# Changing a minibinder against a Neocallimastigaceae HPT domain

The binder covered a mostly helical surface on a histidine-phosphotransfer (HPT) domain from Neocallimastigaceae. Methionine, leucine and phenylalanine side chains formed hydrophobic patches there, with amides and charged groups alongside. The 93-residue minibinder met this surface mainly through its second and third helices.

Target sequence: MNADIIDMSIFGQILEMDEDENDRSFSRDLIINYYQQAIETFQKMDIALASSDLPSLSNLGHFLKGSSSSLGIVKVRQICEQIQHIGNLKEGNGTGEISPADALSRLPILVDGAKRTFIEAKDYLNSFYHIQM

Starting binder: IRRLRRRLRRLRRRVRRKYRRPPRRPRRPPGTPDPVPRLRRLLRFIRVLELILEWLDDFDRQVDDDDPPPSPTTRRLLRRVERKIDSIARLVA

Predicted starting complex, target first:
């Protein structure tokens, strides 16, 4: 269950950097910073969708893929990888080529999916850290 | 951010040199802990800190903002990162 949301082989390394299980202020502040950056990134993705700005969508996907990967946030990383490739006019796996019209039809669904999986991860992590936000 | 990344790179080299240095003469008191697991742990911490600083720096570039002030959450995180770097540096001094 939580392995589908959080990869503990990655996130566990971050938890090791906390002082102890009773002082997780380091990993907690890292996660709160990630929430803010993800929310800002999604807002920029919405702007890029409205202006059909495929290069910006690819760059924003690449950024959020990287931060999510570093924290072990599995589903957000997976969808942002697809956003990166499709914004670069490739299939979601990075191979082949697709038209700009095809990319623009698929990207709103992927951005919505990334937002939903981000909320799933945020709810899990908020419960873990006892955060109300 | 760039100064902390540079400092962290130098710290990684110090850790590798200190814990890879061959003994000048064979002297290992009985019961002395093996330094390899501590070395691996310190290098892992350094790598995590490098990744954090890298994606914070990348976020600056992705939002096409000319030198924005860091958010309160970013400032707090950077202070925590700096304190961890200081702690590791003391362990290797």
């Amino acid at each position: 269950m939580n392995a589908d949301i959080i990869d503990m082989s990655i996130f566990g390394q971050i938890l090791e950097m906390d002082e102890d299980e009773n002082d997780r202020s380091f990993s907690r502040d890292l996660i709160i910073n990630y929430y803010q950056q993800a929310i800002e990134t999604f807002q920029k993705m919405d702007i890029a969708l409205a202006s059909s700005d495929l290069p910006s969508l690819s760059n924003l996907g690449h950024f959020l893929k990287g931060s999510s990967s570093s924290l072990g946030i599995v589903k957000v990383r997976q969808i942002c990888e697809q956003i990166q490739h499709i914004g670069n006019l490739k299939e979601g796996n990075g191979t082949g080529e697709i038209s700009p019209a095809d990319a623009l039809s698929r990207l709103p669904i992927l951005v919505d999916g990334a937002k939903r999986t981000f909320i799933e991860a945020k709810d899990y992590l908020n419960s873990f850290y006892h955060i109300q936000m | 951010i760039r100064r902390l990344r540079r400092r962290l790179r130098r710290l990684r080299r110090r850790v590798r040199r200190k814990y890879r240095r061959p003994p000048r003469r064979p002297r290992r008191p009985p019961g002395t802990p093996d330094p390899v697991p501590r070395l691996r742990r310190l290098l892992r911490f350094i790598r995590v800190l490098e990744l954090i600083l890298e994606w914070l720096d990348d976020f600056d570039r992705q939002v096409d903002d000319d030198d924005p002030p860091p958010s309160p959450t970013t400032r707090r995180l950077l202070r925590r990162v700096e304190r961890k770097i200081d702690s590791i540096a003391r362990l290797v001094a």

All structures here were modelled, and every effect on binding was computed from those models rather than measured. Each design was made from, and compared with, the best binder so far, called the template.

## Design 1: L77Y

Binder L77, in helix 3, rested against target L30 and N33. Replacing it with tyrosine lowered predicted affinity. The ring lay against target F26, D29 and L30 and hydrogen-bonded to the F26 backbone, but binder S71 lost its bond to target Q36 and binder R76 its packing on target D29. Tyrosine was probably too bulky to fit without disturbing its neighbours.

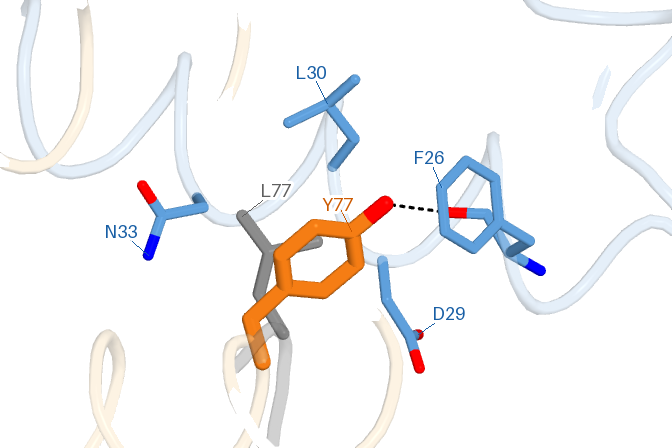
L77Y with target F26, D29, L30 and N33, showing the old side chain in gray, the new one in orange and target residues in blue. Only one of the repeated predictions is pictured each time, with dashes for its possible hydrogen bonds; the text goes by what most predictions agree on, which may be fewer bonds.

## Design 2: Q62N and V81W

Binder Q62, in helix 2, touched target F63 and hydrogen-bonded to the backbone of target N59, while binder V81, in helix 3, only grazed target F26. With both changed, predicted affinity was far lower. The model could not place the binder reliably, so any explanation was tentative. Tryptophan may have crowded the interface, but its effect could not be separated from that of the shorter amide.

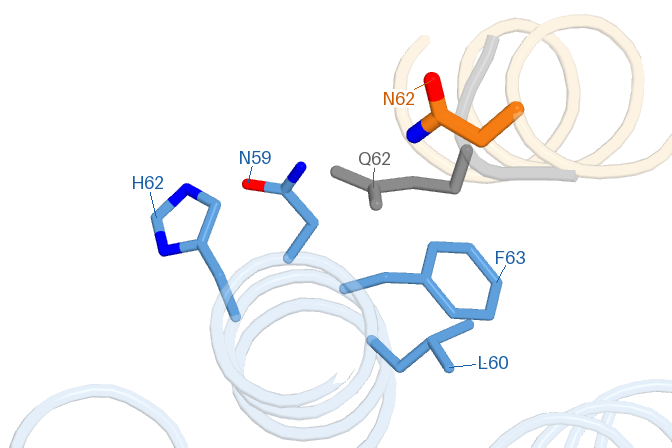
Q62N with target N59, L60, H62 and F63.

## Design 3: R76S

In helix 3, binder R76 lay against target D29 and formed a salt bridge with it. Predicted affinity was lower with serine. The short side chain made no consistent target contact, and binder S71 and T73 lost their hydrogen bonds to target Q36. Arginine's reach and positive charge likely helped anchor this end of the helix.

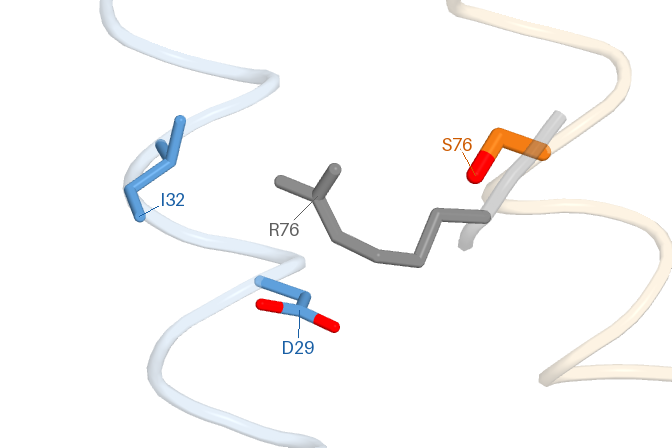
R76S with target D29 and I32.

## Design 4: R76Y and V81Y

Tyrosines replaced both binder R76, the salt-bridge partner of target D29, and binder V81, at the fringe of target F26. The result was lower predicted affinity, with a binding arrangement too uncertain to read contacts from. Lost charge at 76 or added bulk at 81 could each have contributed.

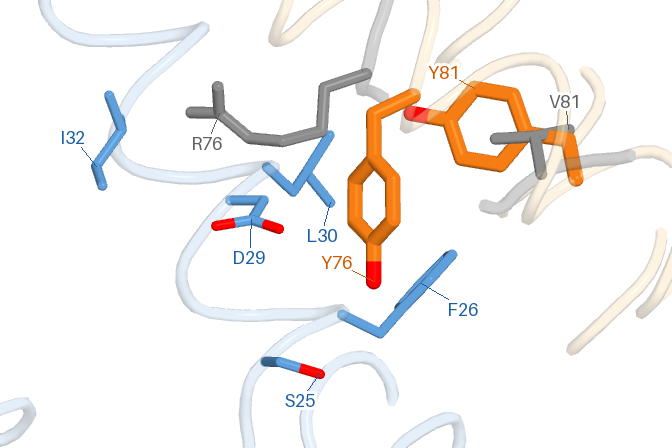
R76Y and V81Y with target S25, F26, D29, L30 and I32.

## Design 5: S71G and L77V

Binder S71, in the loop before helix 3, hydrogen-bonded to target Q36, and binder L77 contacted target L30 and N33. Shrinking both left predicted affinity about the same. Glycine had no stable contact, but valine kept leucine's partners and added target D29. Binder W55 also picked up target L71. Position 77 seemed to accept a compact aliphatic group more readily than a ring. The template was retained.

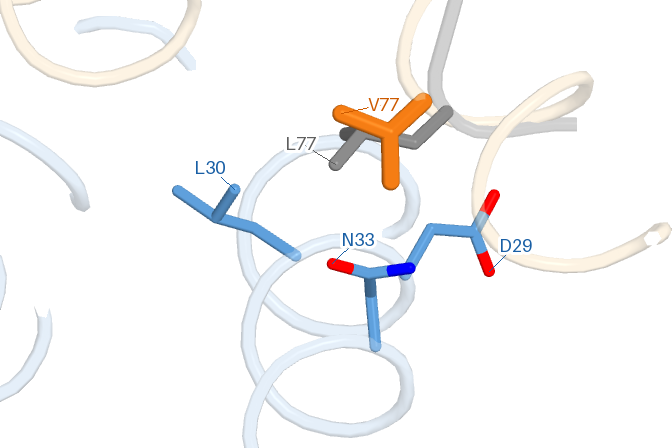
L77V with target D29, L30 and N33.

## Design 6: F59A and R80Q

Binder F59, in helix 2, sat against target Q37, E40 and F63. Binder R80, in helix 3, lay along target S25, F26 and D29, hydrogen-bonding to the serine and pairing with the aspartate's charge. Predicted affinity fell when both were replaced. Alanine reached only target F63, while glutamine lost target S25 and offered D29 a neutral hydrogen bond. Reduced packing and the missing salt bridge were both plausible causes.

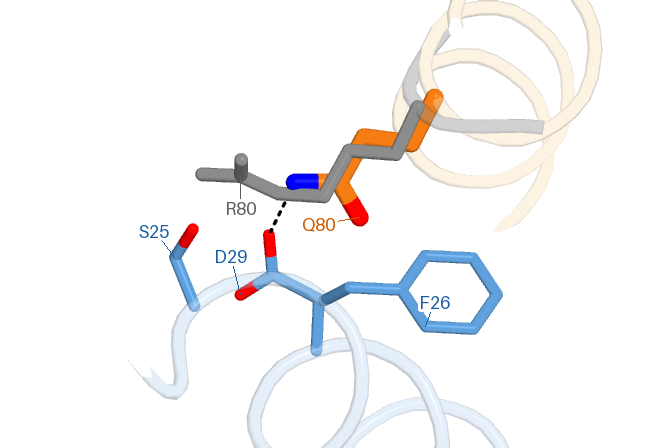
R80Q with target S25, F26 and D29.

## Design 7: V63S

Binder V63, in the loop after helix 2, only brushed target K44. Serine gave higher predicted affinity, and this design became the template. The new residue made equally little contact with K44, so the contacts did not explain the gain.

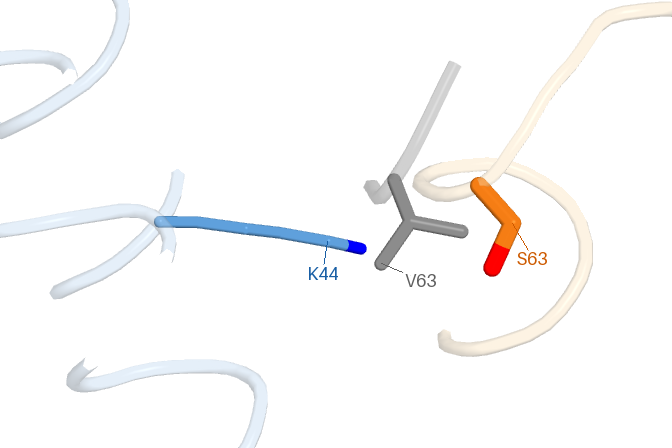
V63S with target K44.

## Design 8: L56Q and S63V

Binder L56, in helix 2, hardly reached target N33 and Q37, and binder S63 was in marginal contact with target K44. Glutamine at 56, together with the return of valine at 63, gave far higher predicted affinity. This became the new template.

Binder Q56 hydrogen-bonded to target N33 and Q37, while V63 remained peripheral. Binder Q62 gained a hydrogen bond to target K44 and packing on L60, and binder T73 settled against target N33, although binder W55 lost its packing on target Q37.

Because position 63 had reverted, L56Q was the only difference from the starting binder, which this design also far surpassed in predicted affinity. Glutamine can both donate and accept hydrogen bonds, so it probably satisfied target amides that leucine could not.

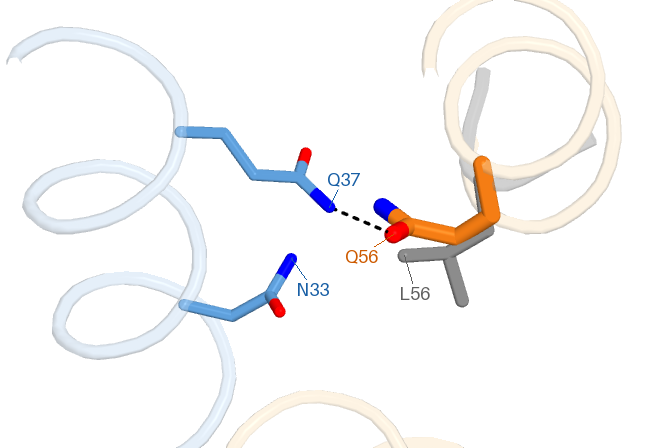
L56Q with target N33 and Q37.

## Design 9: Q62V and T73S

Binder Q62 now hydrogen-bonded to target K44 and lay against K44, L60 and F63. Binder T73, in helix 3, touched target I32 and N33 and hydrogen-bonded to Q36. Predicted affinity was essentially unchanged, so neither change was kept. Valine contacted target N59 and L60, and serine bonded to target N33. Binder T74 lost its bond to target Q37, but binder V63 gained contacts with target E40, T41 and K44, which may have compensated.

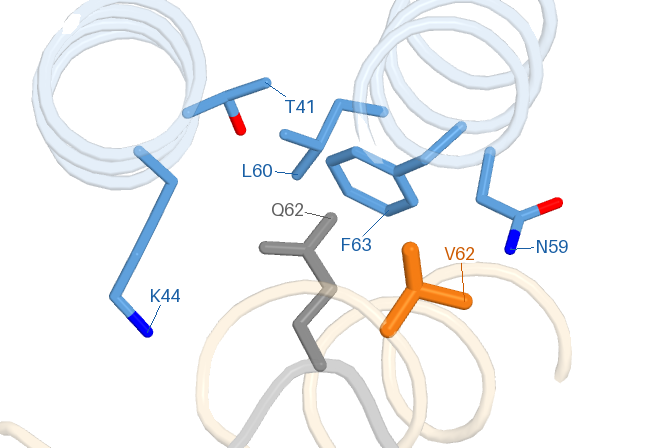
Q62V with target T41, K44, N59, L60 and F63.

## Design 10: L51M

Binder L51, in helix 2, was only just within reach of target S70. Methionine made no appreciable difference to predicted affinity and was not adopted. Its flexible chain did settle against S70, while binder Q62 lost contact with target L60. Extra packing against a small polar residue apparently offered little.

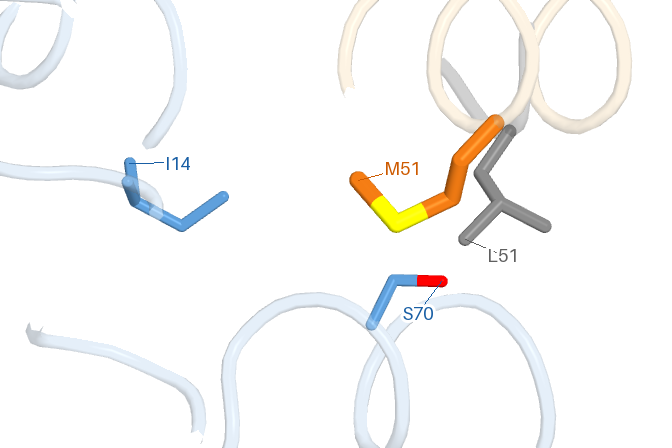
L51M with target I14 and S70.

## Design 11: D58A

In helix 2, binder D58 leaned on target F63. Predicted affinity held steady with alanine, and the template stayed. Alanine still touched the ring, suggesting that this contact came from the base of the side chain and did not need the carboxylate.

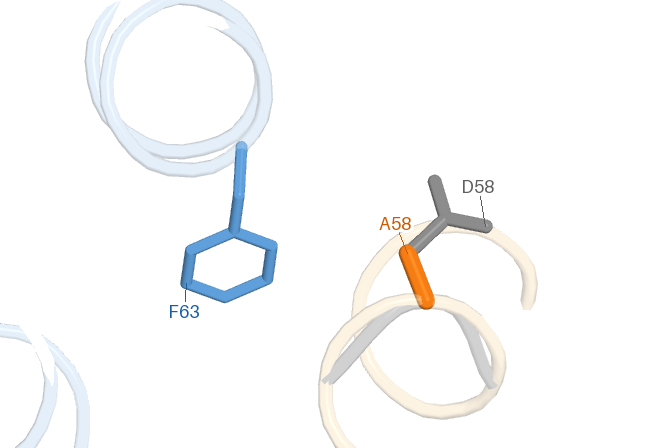
D58A with target F63.

## Design 12: R44K

Binder R44, in helix 2, formed a salt bridge with target E16. The lysine design had similar predicted affinity and was not carried forward. Lysine kept the positive charge but found no lasting partner on the target. The bridge probably contributed little, as is common for ion pairs at the edge of an interface.

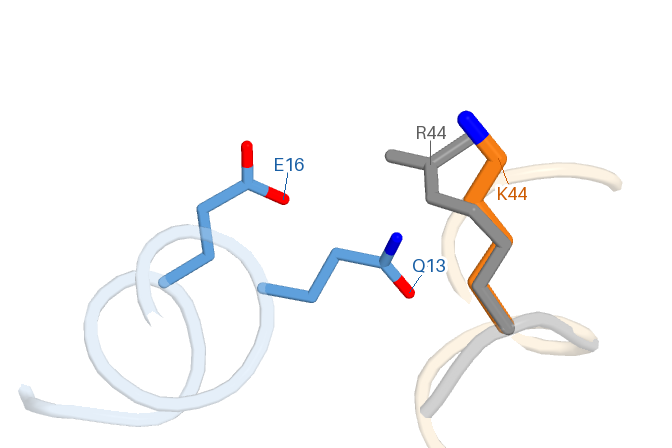
R44K with target Q13 and E16.

## Design 13: T74S and R76L

Binder T74, in helix 3, hydrogen-bonded to target N33 and Q37, and binder R76 paired with target D29. Changing both sent predicted affinity far lower. Serine scarcely reached N33, and leucine still lay against D29 but could not complement its charge. The lost salt bridge fitted the earlier results at 76, though the missing threonine bonds may also have mattered.

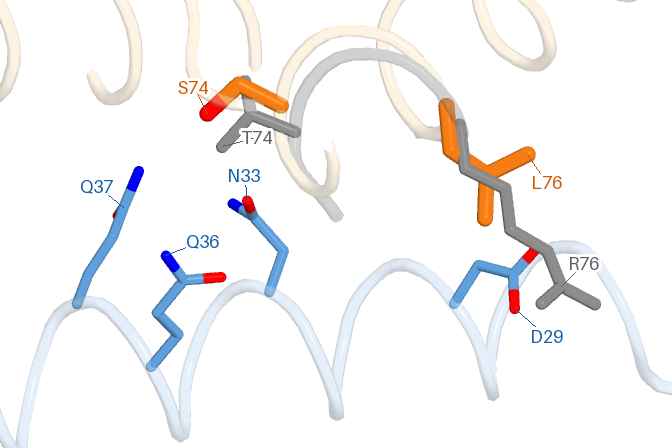
T74S and R76L with target D29, N33, Q36 and Q37.

## Design 14: T73Q

Binder T73 rested on target I32 and N33 and hydrogen-bonded to Q36. With glutamine, predicted affinity stayed roughly level, leaving the template in place. The longer side chain only skimmed those residues, while the backbone of binder T74 gained a hydrogen bond to target N33. Threonine's particular contacts at 73 therefore looked replaceable.

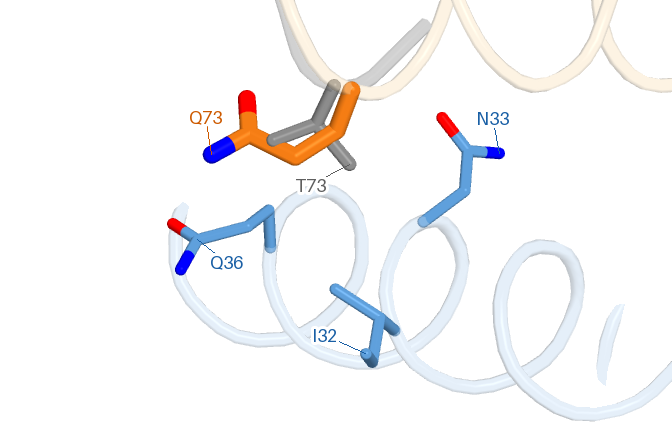
T73Q with target I32, N33 and Q36.

## Design 15: F59Y and T74I

Binder F59 contacted target Q37, E40 and F63, and binder T74 bonded to target N33 and Q37. Together, tyrosine and isoleucine lowered predicted affinity. Tyrosine preserved the ring's packing and added a hydrogen bond to E40, but isoleucine, with no hydroxyl, made only faint contact. Binder Q62 also lost its bond to target K44 and its packing on L60, and binder S71 its bond to target Q36. Losing the polar contacts at 74 was a likely cost, although tyrosine could have unsettled its neighbours.

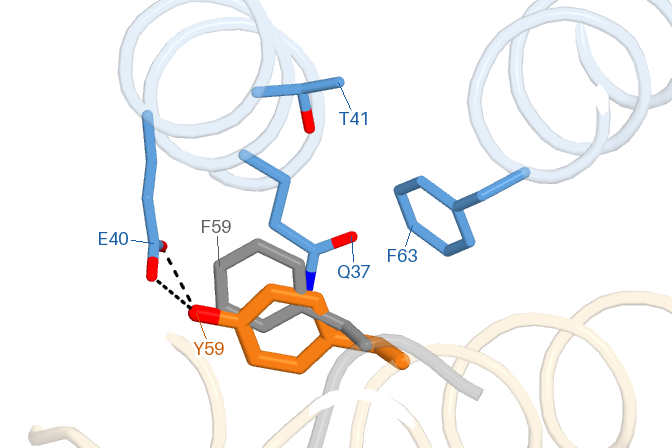
F59Y with target Q37, E40, T41 and F63.

## Design 16: I52L and Q62S

Binder I52, in helix 2, sat on target F26 and L30, while binder Q62 engaged target K44, L60 and F63. Predicted affinity was comparable after both changes, and neither was kept. Leucine covered the same hydrophobic patch, and serine made little contact. Binder F59 lost target E40 and binder T74 its bond to target Q37, but binder V63 engaged target K44 and L60, perhaps again making up for a smaller residue at 62.

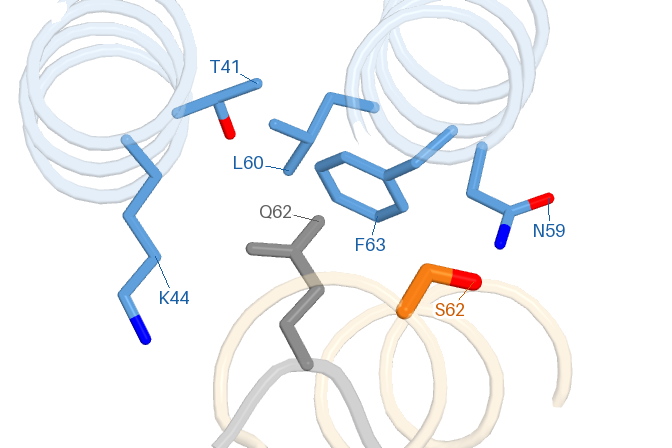
Q62S with target T41, K44, N59, L60 and F63.

## Design 17: D58E and F59Q

Binder D58 and F59 both touched target F63, with F59 also covering target Q37 and E40. This pair of changes gave far lower predicted affinity. Both new residues still reached F63, and glutamine kept Q37 and hydrogen-bonded to E40, but binder Q62 lost its bond to target K44 and its packing on L60. An amide was probably a poor substitute for the aromatic ring, though glutamate's share of the loss was unknown.

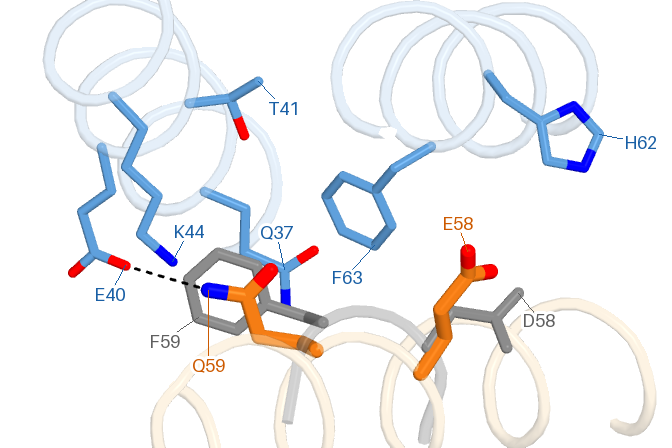
F59Q and D58E with target Q37, E40, T41, K44, H62 and F63.

## The best design

Design 8 was the best overall. It differed from the start only by L56Q and had far higher predicted affinity, with a confidently modelled interface.

Final binder: IRRLRRRLRRLRRRVRRKYRRPPRRPRRPPGTPDPVPRLRRLLRFIRVLELILEWQDDFDRQVDDDDPPPSPTTRRLLRRVERKIDSIARLVA

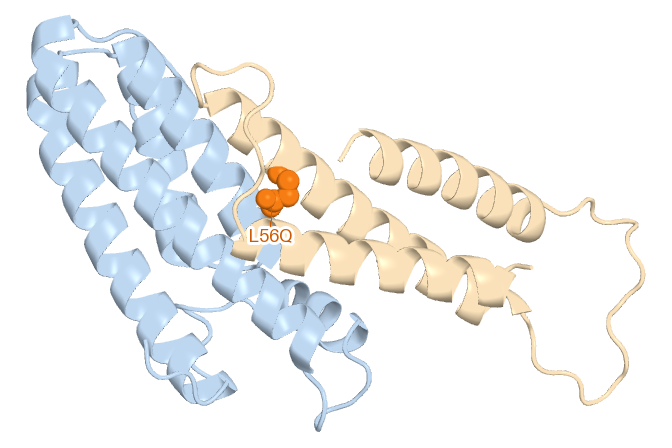
The whole final complex, with the target in pale blue, the binder in pale orange and the side chain that differs from the start as orange spheres.

## What this target wants from a binder

The predictions favored hydrophobic packing with well-matched polar partners beside it. Binder F45, V48, L49 and I52 covered the patch formed by target M17, F26 and L30, and binder W55 spanned target L30, F63, S67, S70 and L71. Of these binder positions, only 52 was varied, and it accepted leucine.

The clearest preference was for glutamine at binder 56, facing target N33 and Q37. The predictions also favored arginine at 76 opposite target D29, and a compact aliphatic residue at 77. Phenylalanine at 59, threonine at 74 and arginine at 80 looked worth keeping, although each was only replaced alongside another change. Binder positions 44, 51, 58, 62, 71 and 73 each tolerated at least one substitution, and serine at 63 helped in the starting binder for no evident reason.

The predictions argued against removing positive charge near target D29, placing tyrosine at binder 77 and, less certainly, putting large aromatics at binder 81. An added hydrogen bond was no guarantee of higher predicted affinity, and several designs that gained one while losing neighbouring contacts fared worse.